Researcher: The target is a DUF6275 family protein from Eubacteriales, possibly a single domain of it: MTEKNFFKLIKSTIVSYYNKNVNKTDNKIITEDDVYVVWSCKTLQNYKALASTTVPDGIYYEITHNGNKNETYFDVYERLENFVVQQIESED

The starting design is a 63-residue minibinder: ESALERRLRELVEEIEELGKPYLYPPLERAVEEVIRSGDEEYMRQAIESLERYVRRLEEEASQ

Computed backbone of the complex, before any changes:
């Protein structure tokens, strides 16, 4: 597995996943140019990556490639909630 | 703290300024794991990929 092929797999898979499962109501579709690989690392026979898209939807992907099995796993994460707790300074 | 660790932390800070906030926790965890490994090859690979991502963010900000 080359780095180029790994990135291509990431981008094509995320595009397919997003357009089928995430973008159900918006009529927006993404292309591979919308996919960011935030970081990646090769460890022996395995690859890992963190990826996201240009869409600010709270979704990110953790990707792991097992070179021994020639399998690639996509973990899809979504931020369920974001809220702020404002602290009032009592003394500084 | 080594030069590689310092560079990784600088890149994380740049991404936190330019990127999406929901990426910060997984990014910080990934960088922490790379630093804790003590493996300079892993650190250099992470730096290279983070630099590519920063360039992508900067290009989009300029459009």
């Amino acid at each position: 597995m080359t780095e180029k092929n790994f990135f291509k797999l990431i981008k094509s898979t995320i595009v397919s996943y997003y357009n089928k499962n995430v973008n159900k109501t918006d009529n927006k579709i993404i292309t591979e140019d919308d996919v960011y690989v935030v970081w990646s690392c090769k460890t022996l026979q395995n690859y890992k990556a963190l990826a996201s898209t240009t869409v600010p939807d709270g979704i990110y992907y953790e990707i792991t490639h097992n070179g021994n099995k020639n399998e690639t796993y996509f973990d899809v994460y979504e931020r369920l909630e974001n809220f702020v707790v404002q602290q009032i300074e009592s003394e500084d | 703290e080594s030069a590689l660790e310092r560079r990784l932390r600088e890149l994380v800070e740049e991404i936190e300024e330019l990127g999406k906030p929901y990426l910060y926790p997984p990014l910080e965890r990934a960088v922490e794991e790379v630093i804790r490994s003590g493996d300079e090859e892993y650190m250099r690979q992470a730096i290279e990929s983070l630099e590519r991502y920063v360039r992508r963010l900067e290009e989009e900000a300029s459009q």

Where do they meet?

Modeller: Every structure and outcome here is a computed prediction about the interface, with nothing measured. The binder's second and third helices lie across the target's strands, covering Tyr36, Val38, Trp39, Leu50 and Tyr60. Around that largely hydrophobic patch, the target offers backbone hydrogen bonds at Ser40 and Lys42 and charged partners such as Glu3 and Glu62.

Researcher: Binder Arg52 forms a salt bridge with target Glu3, while Arg56 touches target Tyr36 and hydrogen-bonds to the Asp33 backbone. What does p.Arg52Gln/p.Arg56Leu do?

Modeller: It underperforms the starting design in silico. Leu56 still meets Tyr36, but the hydrogen bond is gone and Gln52 has no stable partner. Losing either polar link could account for the decline.

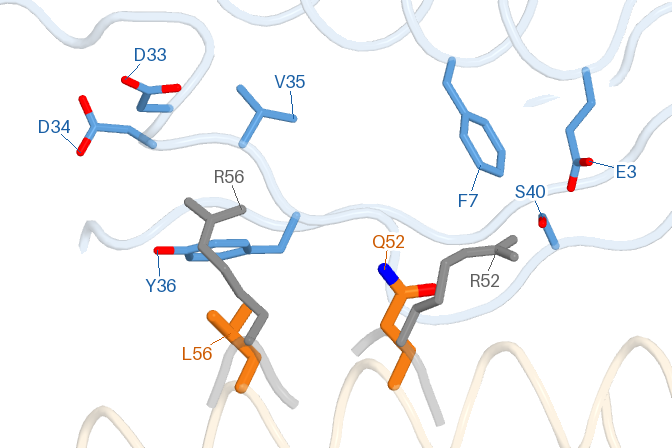
The swaps p.Arg52Gln/p.Arg56Leu near target Glu3, Asp33 and Tyr36, with old side chains gray, new ones orange and target residues blue. In every panel, a dashed line is a polar contact in that particular model; the text counts only contacts that most of the models share.

Researcher: In a binder loop, Lys20 grazes target Thr53 through Pro56, and nearby Leu23 rests against target Ser52 and Tyr60. How does p.Lys20Arg/p.Leu23Val fare?

Modeller: It is strongly disfavored by the calculation, and the binder cannot be placed reliably. Valine may be too short to fill leucine's place, but there are no dependable contacts to check, and the swaps cannot be separated.

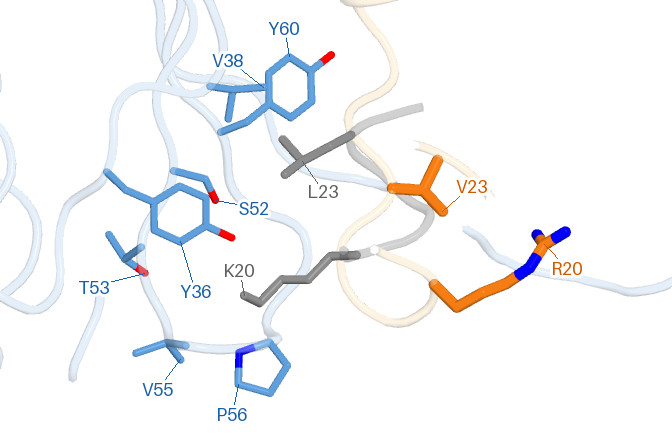
The swaps p.Lys20Arg/p.Leu23Val beside target Ser52, Thr53, Pro56 and Tyr60.

Researcher: And p.Tyr22Trp/p.Ser49Gly? Binder Tyr22 meets target Gly58 and Arg79, while Ser49 touches target Trp39 and hydrogen-bonds to the Ser40 backbone.

Modeller: This mutant is predicted to bind far worse, so the starting design remains the running best. Its position on the target is uncertain. Tryptophan might crowd its neighbors, or glycine might loosen the third helix.

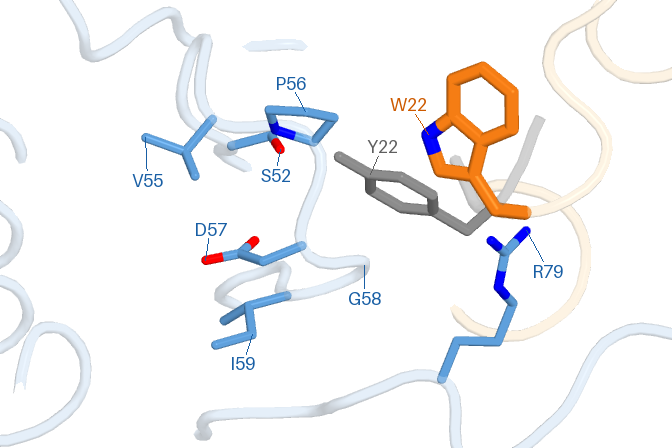
The swap p.Tyr22Trp with target Gly58, Ile59 and Arg79.

Researcher: Tyr42, in the binder's third helix, lies against target Cys41 and Thr43. What happens with p.Tyr42Glu?

Modeller: The mutant is superior by the score and becomes the running best. Glu42 keeps both contacts and adds a hydrogen bond to Thr43. A flexible side chain with a polar tip may suit this spot, where a strand turns into a loop.

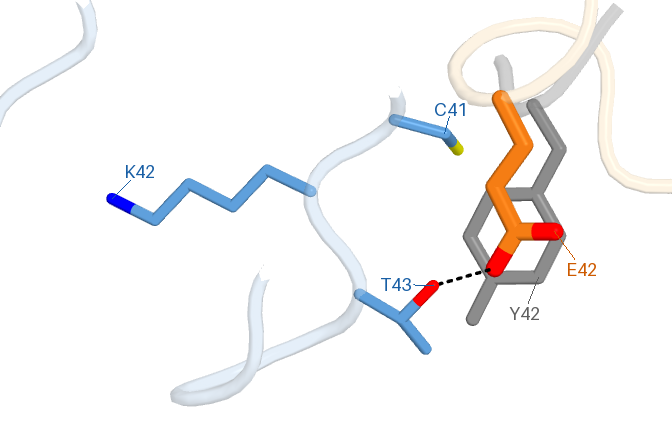
The swap p.Tyr42Glu beside target Cys41, Lys42 and Thr43.

Researcher: Further along that helix, Tyr53 sits on target Tyr36 and Val38. What about p.Tyr53Phe?

Modeller: It outperforms the running best in silico and is carried forward with Glu42. Phe53 keeps the same partners, binder Leu57 now reaches Tyr36, and binder Arg56 gains a hydrogen bond to the target's Val35 backbone. Binder Lys20 loses a backbone hydrogen bond to target Thr53 and contact with Pro56. Removing the hydroxyl probably lets the helix settle more snugly against the strand.

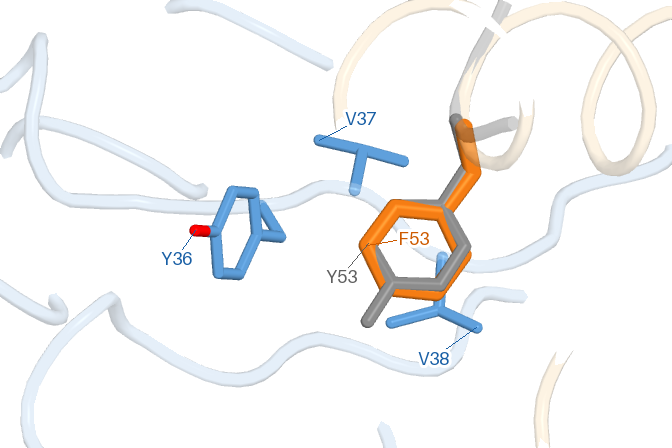
The swap p.Tyr53Phe against target Tyr36, Val37 and Val38.

Researcher: Pro26, in the binder's second helix, contacts target Leu50 and Tyr60. How does p.Pro26Ala compare?

Modeller: The swap is predicted to be harmful. Ala26 touches the same residues, so the contacts do not explain it. Proline's ring may fit more closely or help shape the helix.

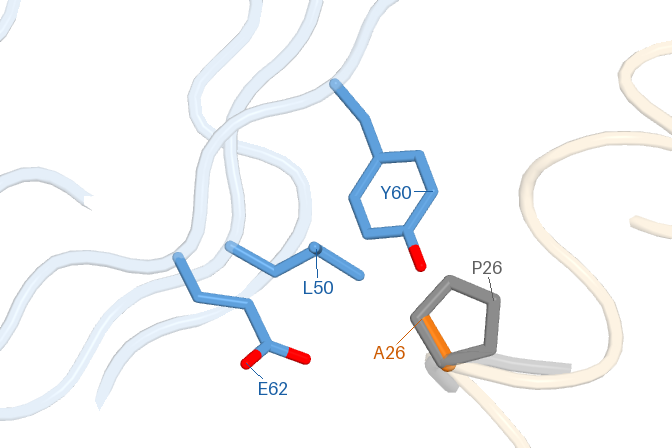
The swap p.Pro26Ala near target Leu50, Tyr60 and Glu62.

Researcher: What of p.Pro26Leu/p.Phe53Trp, which changes both that proline and the ring lying on target Tyr36 and Val38?

Modeller: That mutant is far inferior by the score, with no trustworthy arrangement of the complex. Both swaps add bulk, so crowding is plausible at either site.

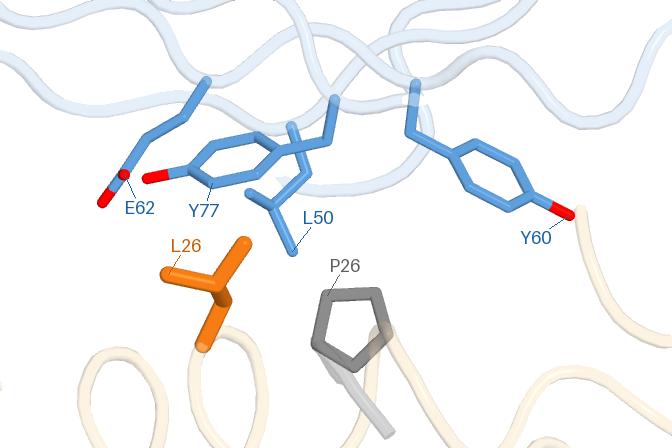
The swap p.Pro26Leu among target Leu50, Tyr60, Glu62 and Tyr77.

Researcher: In the running best, binder Tyr22 leans on target Gly58. What follows from p.Tyr22Phe?

Modeller: It is predicted to be harmless but brings no clear gain, so Tyr22 stays. Phe22 touches Gly58 and also target Tyr60, and the hydroxyl appears dispensable.

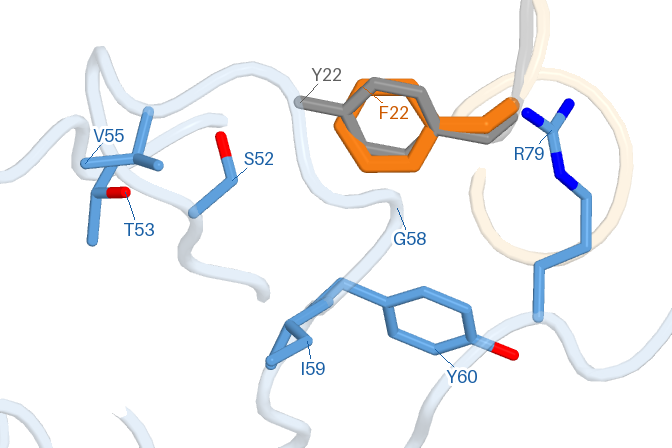
The swap p.Tyr22Phe with target Gly58, Tyr60 and Arg79.

Researcher: Binder Gln45 lies along target Cys41 and Lys42 and hydrogen-bonds to the Lys42 backbone. What does p.Gln45Ala give?

Modeller: The calculation disfavors it. Ala45 only brushes target Ser40 and Cys41, and binder Glu42 loses its packing against target Thr43. Alanine has neither glutamine's reach nor its amide, which likely explains the cost.

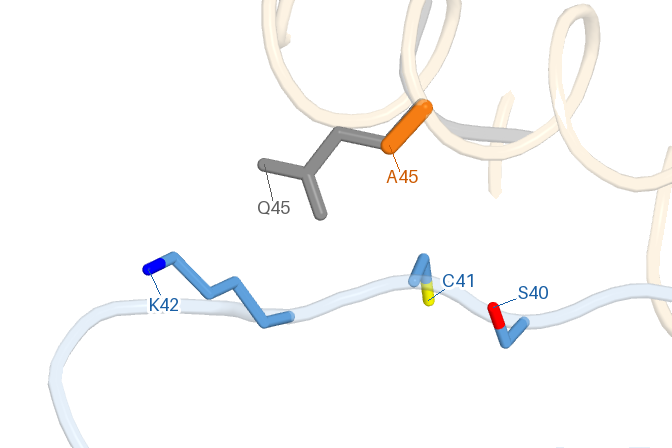
The swap p.Gln45Ala beside target Ser40, Cys41 and Lys42.

Researcher: Binder Arg29 forms a salt bridge with target Glu62 and a hydrogen bond with Tyr60, while Ala30 touches target Trp39. How about p.Arg29Ala/p.Ala30Val?

Modeller: It underperforms by a wide margin in silico. Val30 still meets Trp39, but Ala29 makes no lasting contact. The binder also loses Pro26's contact with target Leu50, Glu33's salt bridge to target Lys48 and Glu42's hydrogen bond to target Thr43. Removing the arginine is a plausible cause, though valine may contribute.

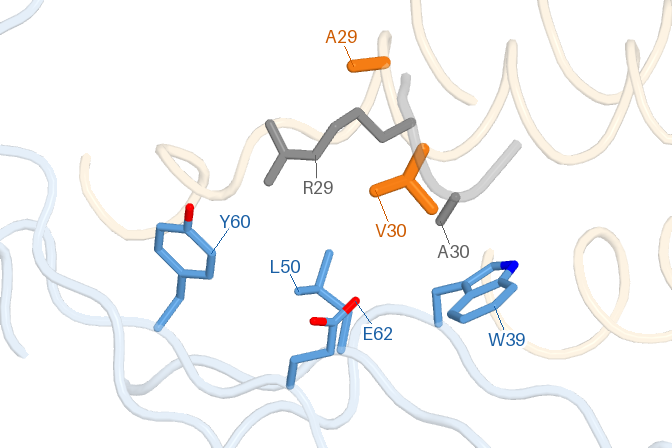
The swaps p.Arg29Ala/p.Ala30Val near target Trp39, Leu50, Tyr60 and Glu62.

Researcher: Returning to binder Leu23, against target Ser52 and Tyr60, what does p.Leu23Phe do?

Modeller: Much worse binding is predicted. Phe23 touches Ser52 and target Val38 but leaves Tyr60. The binder's own Leu50 comes off Val38, and its Glu42 loses the hydrogen bond to target Thr43. The rigid ring may displace neighboring side chains.

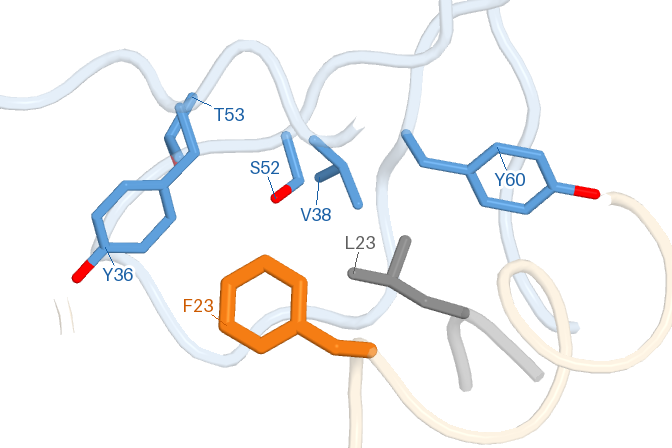
The swap p.Leu23Phe among target Val38, Ser52 and Tyr60.

Researcher: Binder Ala30 contacts target Trp39, and Ala46 only skims target Trp39, Ser40 and Cys41. What about p.Ala30Ile/p.Ala46Ser?

Modeller: The pair is favored by the calculation, and both swaps join the running best. Ile30 spans target Trp39 and Leu50, while Ser46 hydrogen-bonds to Trp39. These gains apparently outweigh losing binder Glu33's salt bridge to target Lys48 and Glu42's hydrogen bond to target Thr43. Neither swap can be credited alone.

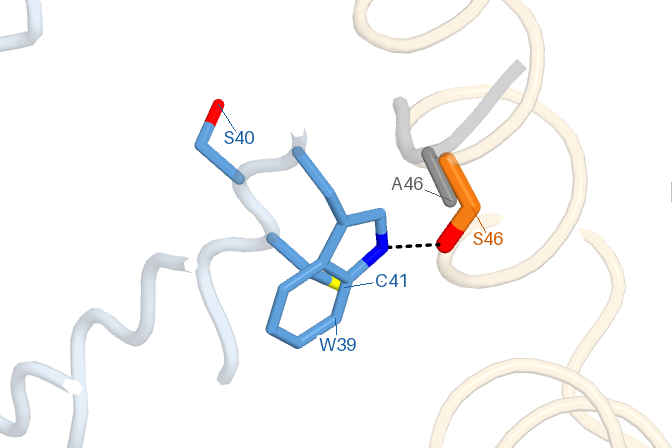
The swap p.Ala46Ser beside target Trp39, Ser40 and Cys41.

Researcher: Binder Ser49 engages target Trp39 and the Ser40 backbone, and Phe53 covers target Tyr36 and Val38. How does p.Ser49Asp/p.Phe53Asn fare?

Modeller: It is predicted to be very harmful. Asp49 hydrogen-bonds to Ser40 but brings a negative charge close to target Glu3. Asn53 touches Val38 and bonds to the target backbone at Val37 and Val38, yet leaves Tyr36. Binder Gln45 also loses its packing against target Cys41 and Lys42. Repulsion and lost nonpolar contact probably cost more than the new hydrogen bonds return.

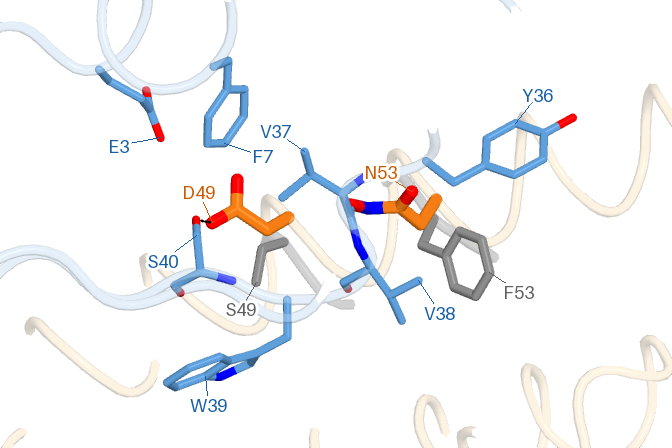
The swaps p.Ser49Asp/p.Phe53Asn with target Glu3, Tyr36, Val38 and Ser40.

Researcher: And p.Phe53Trp alone, at that same site over target Tyr36 and Val38?

Modeller: By the score it is greatly inferior. Trp53 keeps both partners, but binder Leu23 loses Val38 and binder Leu57 loses Tyr36. The larger ring may prop the helices away from the target, consistent with phenylalanine also being favored over tyrosine.

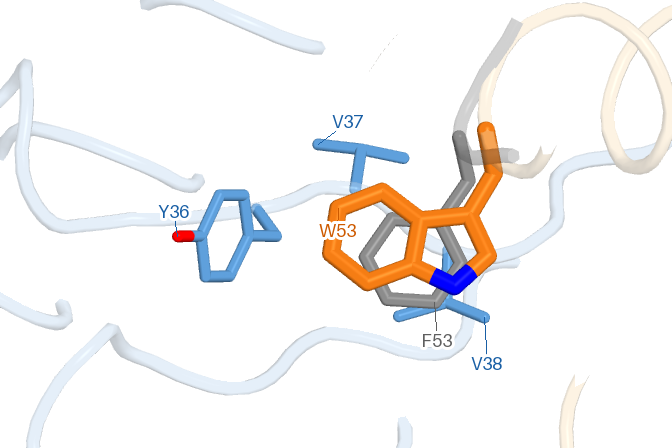
The swap p.Phe53Trp against target Tyr36, Val37 and Val38.

Researcher: What does p.Pro26Tyr do where the binder's proline meets target Leu50 and Tyr60?

Modeller: The mutant is predicted to bind worse. Tyr26 retains only Tyr60, and binder Leu57 slips off target Tyr36. Since alanine also falls short, proline's particular compact shape seems to matter.

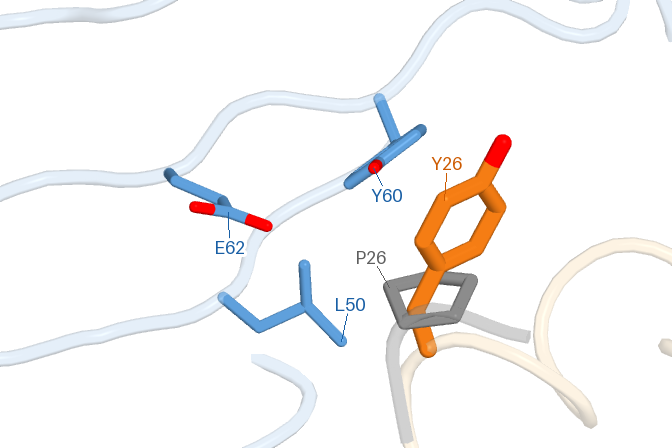
The swap p.Pro26Tyr near target Leu50, Tyr60 and Glu62.

Researcher: Binder Glu42 touches target Cys41 and Thr43, and Gln45 holds target Cys41 and Lys42. What comes of p.Glu42Asp/p.Gln45Asn?

Modeller: In silico, it underperforms the running best. Neither new residue keeps a steady contact, and binder Arg52 loses its salt bridge to target Glu3, although binder Leu23 gains target Ser52. Each swap keeps the functional group but removes a methylene, which points to insufficient reach.

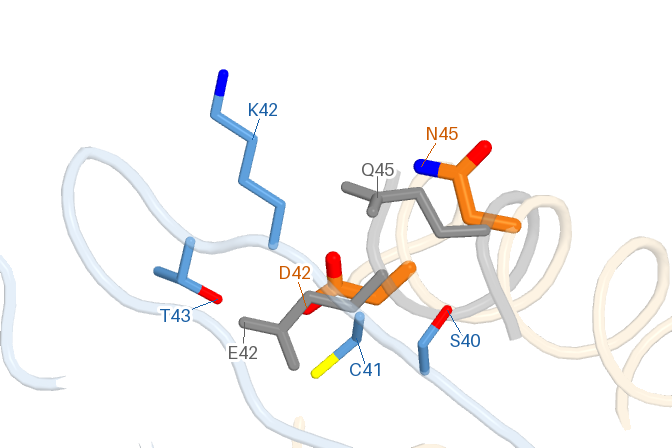
The swaps p.Glu42Asp/p.Gln45Asn beside target Cys41, Lys42 and Thr43.

Researcher: Leu57, late in the binder's third helix, rests against target Tyr36. How about p.Leu57Lys?

Modeller: It is disfavored by the calculation. Lys57 keeps that contact and adds a hydrogen bond to Tyr36, and binder Ser49 gains packing against target Ser40. However, binder Arg56 now sits near the likewise positive target Lys11. That repulsion, or the cost of partly burying lysine, may outweigh the gains.

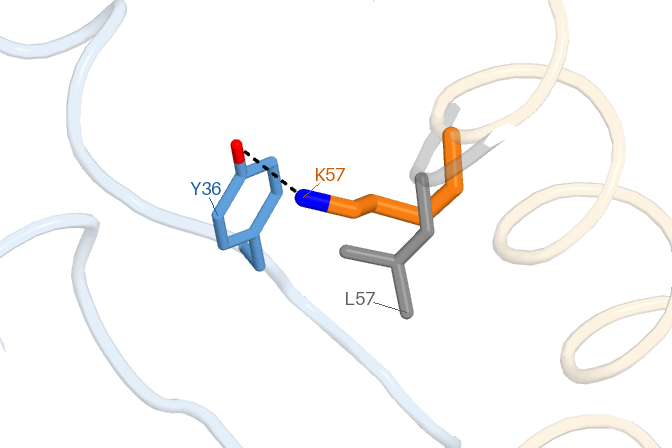
The swap p.Leu57Lys next to target Tyr36.

Researcher: What does p.Gln45Arg do, given the glutamine's contact with target Cys41 and its bond to the Lys42 backbone?

Modeller: Weaker binding is predicted. Arg45 merely grazes Lys42. Binder Glu42 loses target Cys41 and Thr43, and binder Ser49 loses its bond to the target's Ser40 backbone, though binder Leu23 gains target Ser52. Taken with the alanine and asparagine mutants, this suggests glutamine has both the length and the chemistry for this strand.

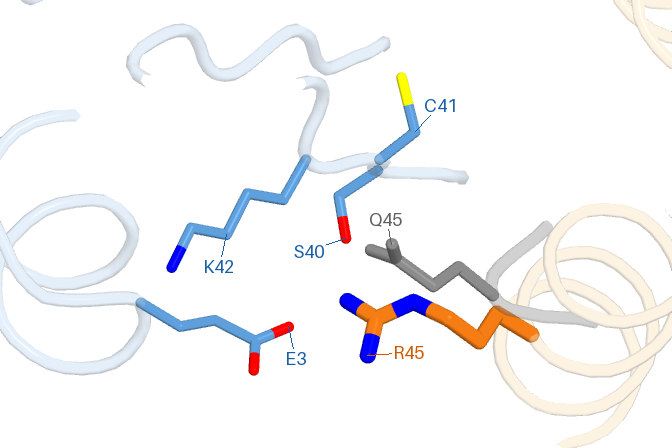
The swap p.Gln45Arg with target Glu3, Ser40, Cys41 and Lys42.

Researcher: Which design is best overall?

Modeller: The one carrying p.Ala30Ile/p.Tyr42Glu/p.Ala46Ser/p.Tyr53Phe. It far outperforms the start in silico, and its interface is predicted with confidence. Its sequence is: ESALERRLRELVEEIEELGKPYLYPPLERIVEEVIRSGDEEEMRQSIESLERFVRRLEEEASQ

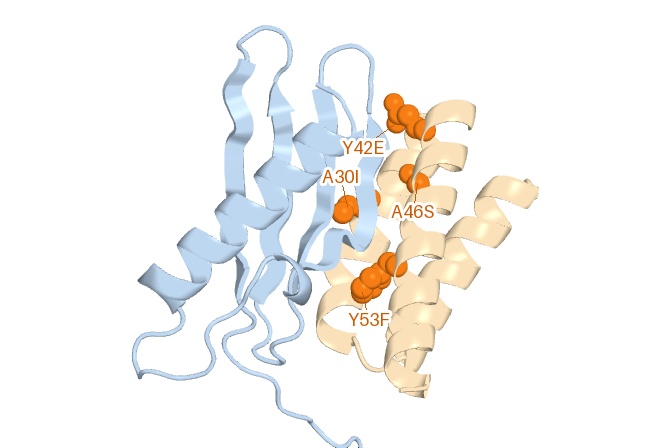
The whole final complex, with the target pale blue, the binder pale orange and side chains that differ from the start as orange spheres.

Researcher: What does this target want from a binder?

Modeller: The predictions favor closely fitted nonpolar side chains over target Tyr36, Val38, Trp39, Leu50 and Tyr60. The binder supplies Leu23, Pro26, Phe53 and Leu57, supported by its Leu27 and Leu50, which no mutant tests. Binder Ile30 and Ser46 are favored as a pair around target Trp39, and position 22 accepts tyrosine or phenylalanine.

Around that core, they favor polar side chains long enough to reach their partners: binder Glu42 beside target Cys41 and Thr43, and Gln45 at the target's Lys42 backbone. Binder Arg29, Arg52 and Arg56 seem worth keeping for target Glu62, Glu3 and the Asp33 and Val35 backbone, respectively, though that evidence comes from paired swaps.

They disfavor extra bulk at binder positions 23, 26 and 53, alanine at 26, a shorter or longer residue at 45, lysine at 57 and, less certainly, a negative charge near target Glu3. An added hydrogen bond is not enough to expect better binding when it comes with lost packing or brings like charges together.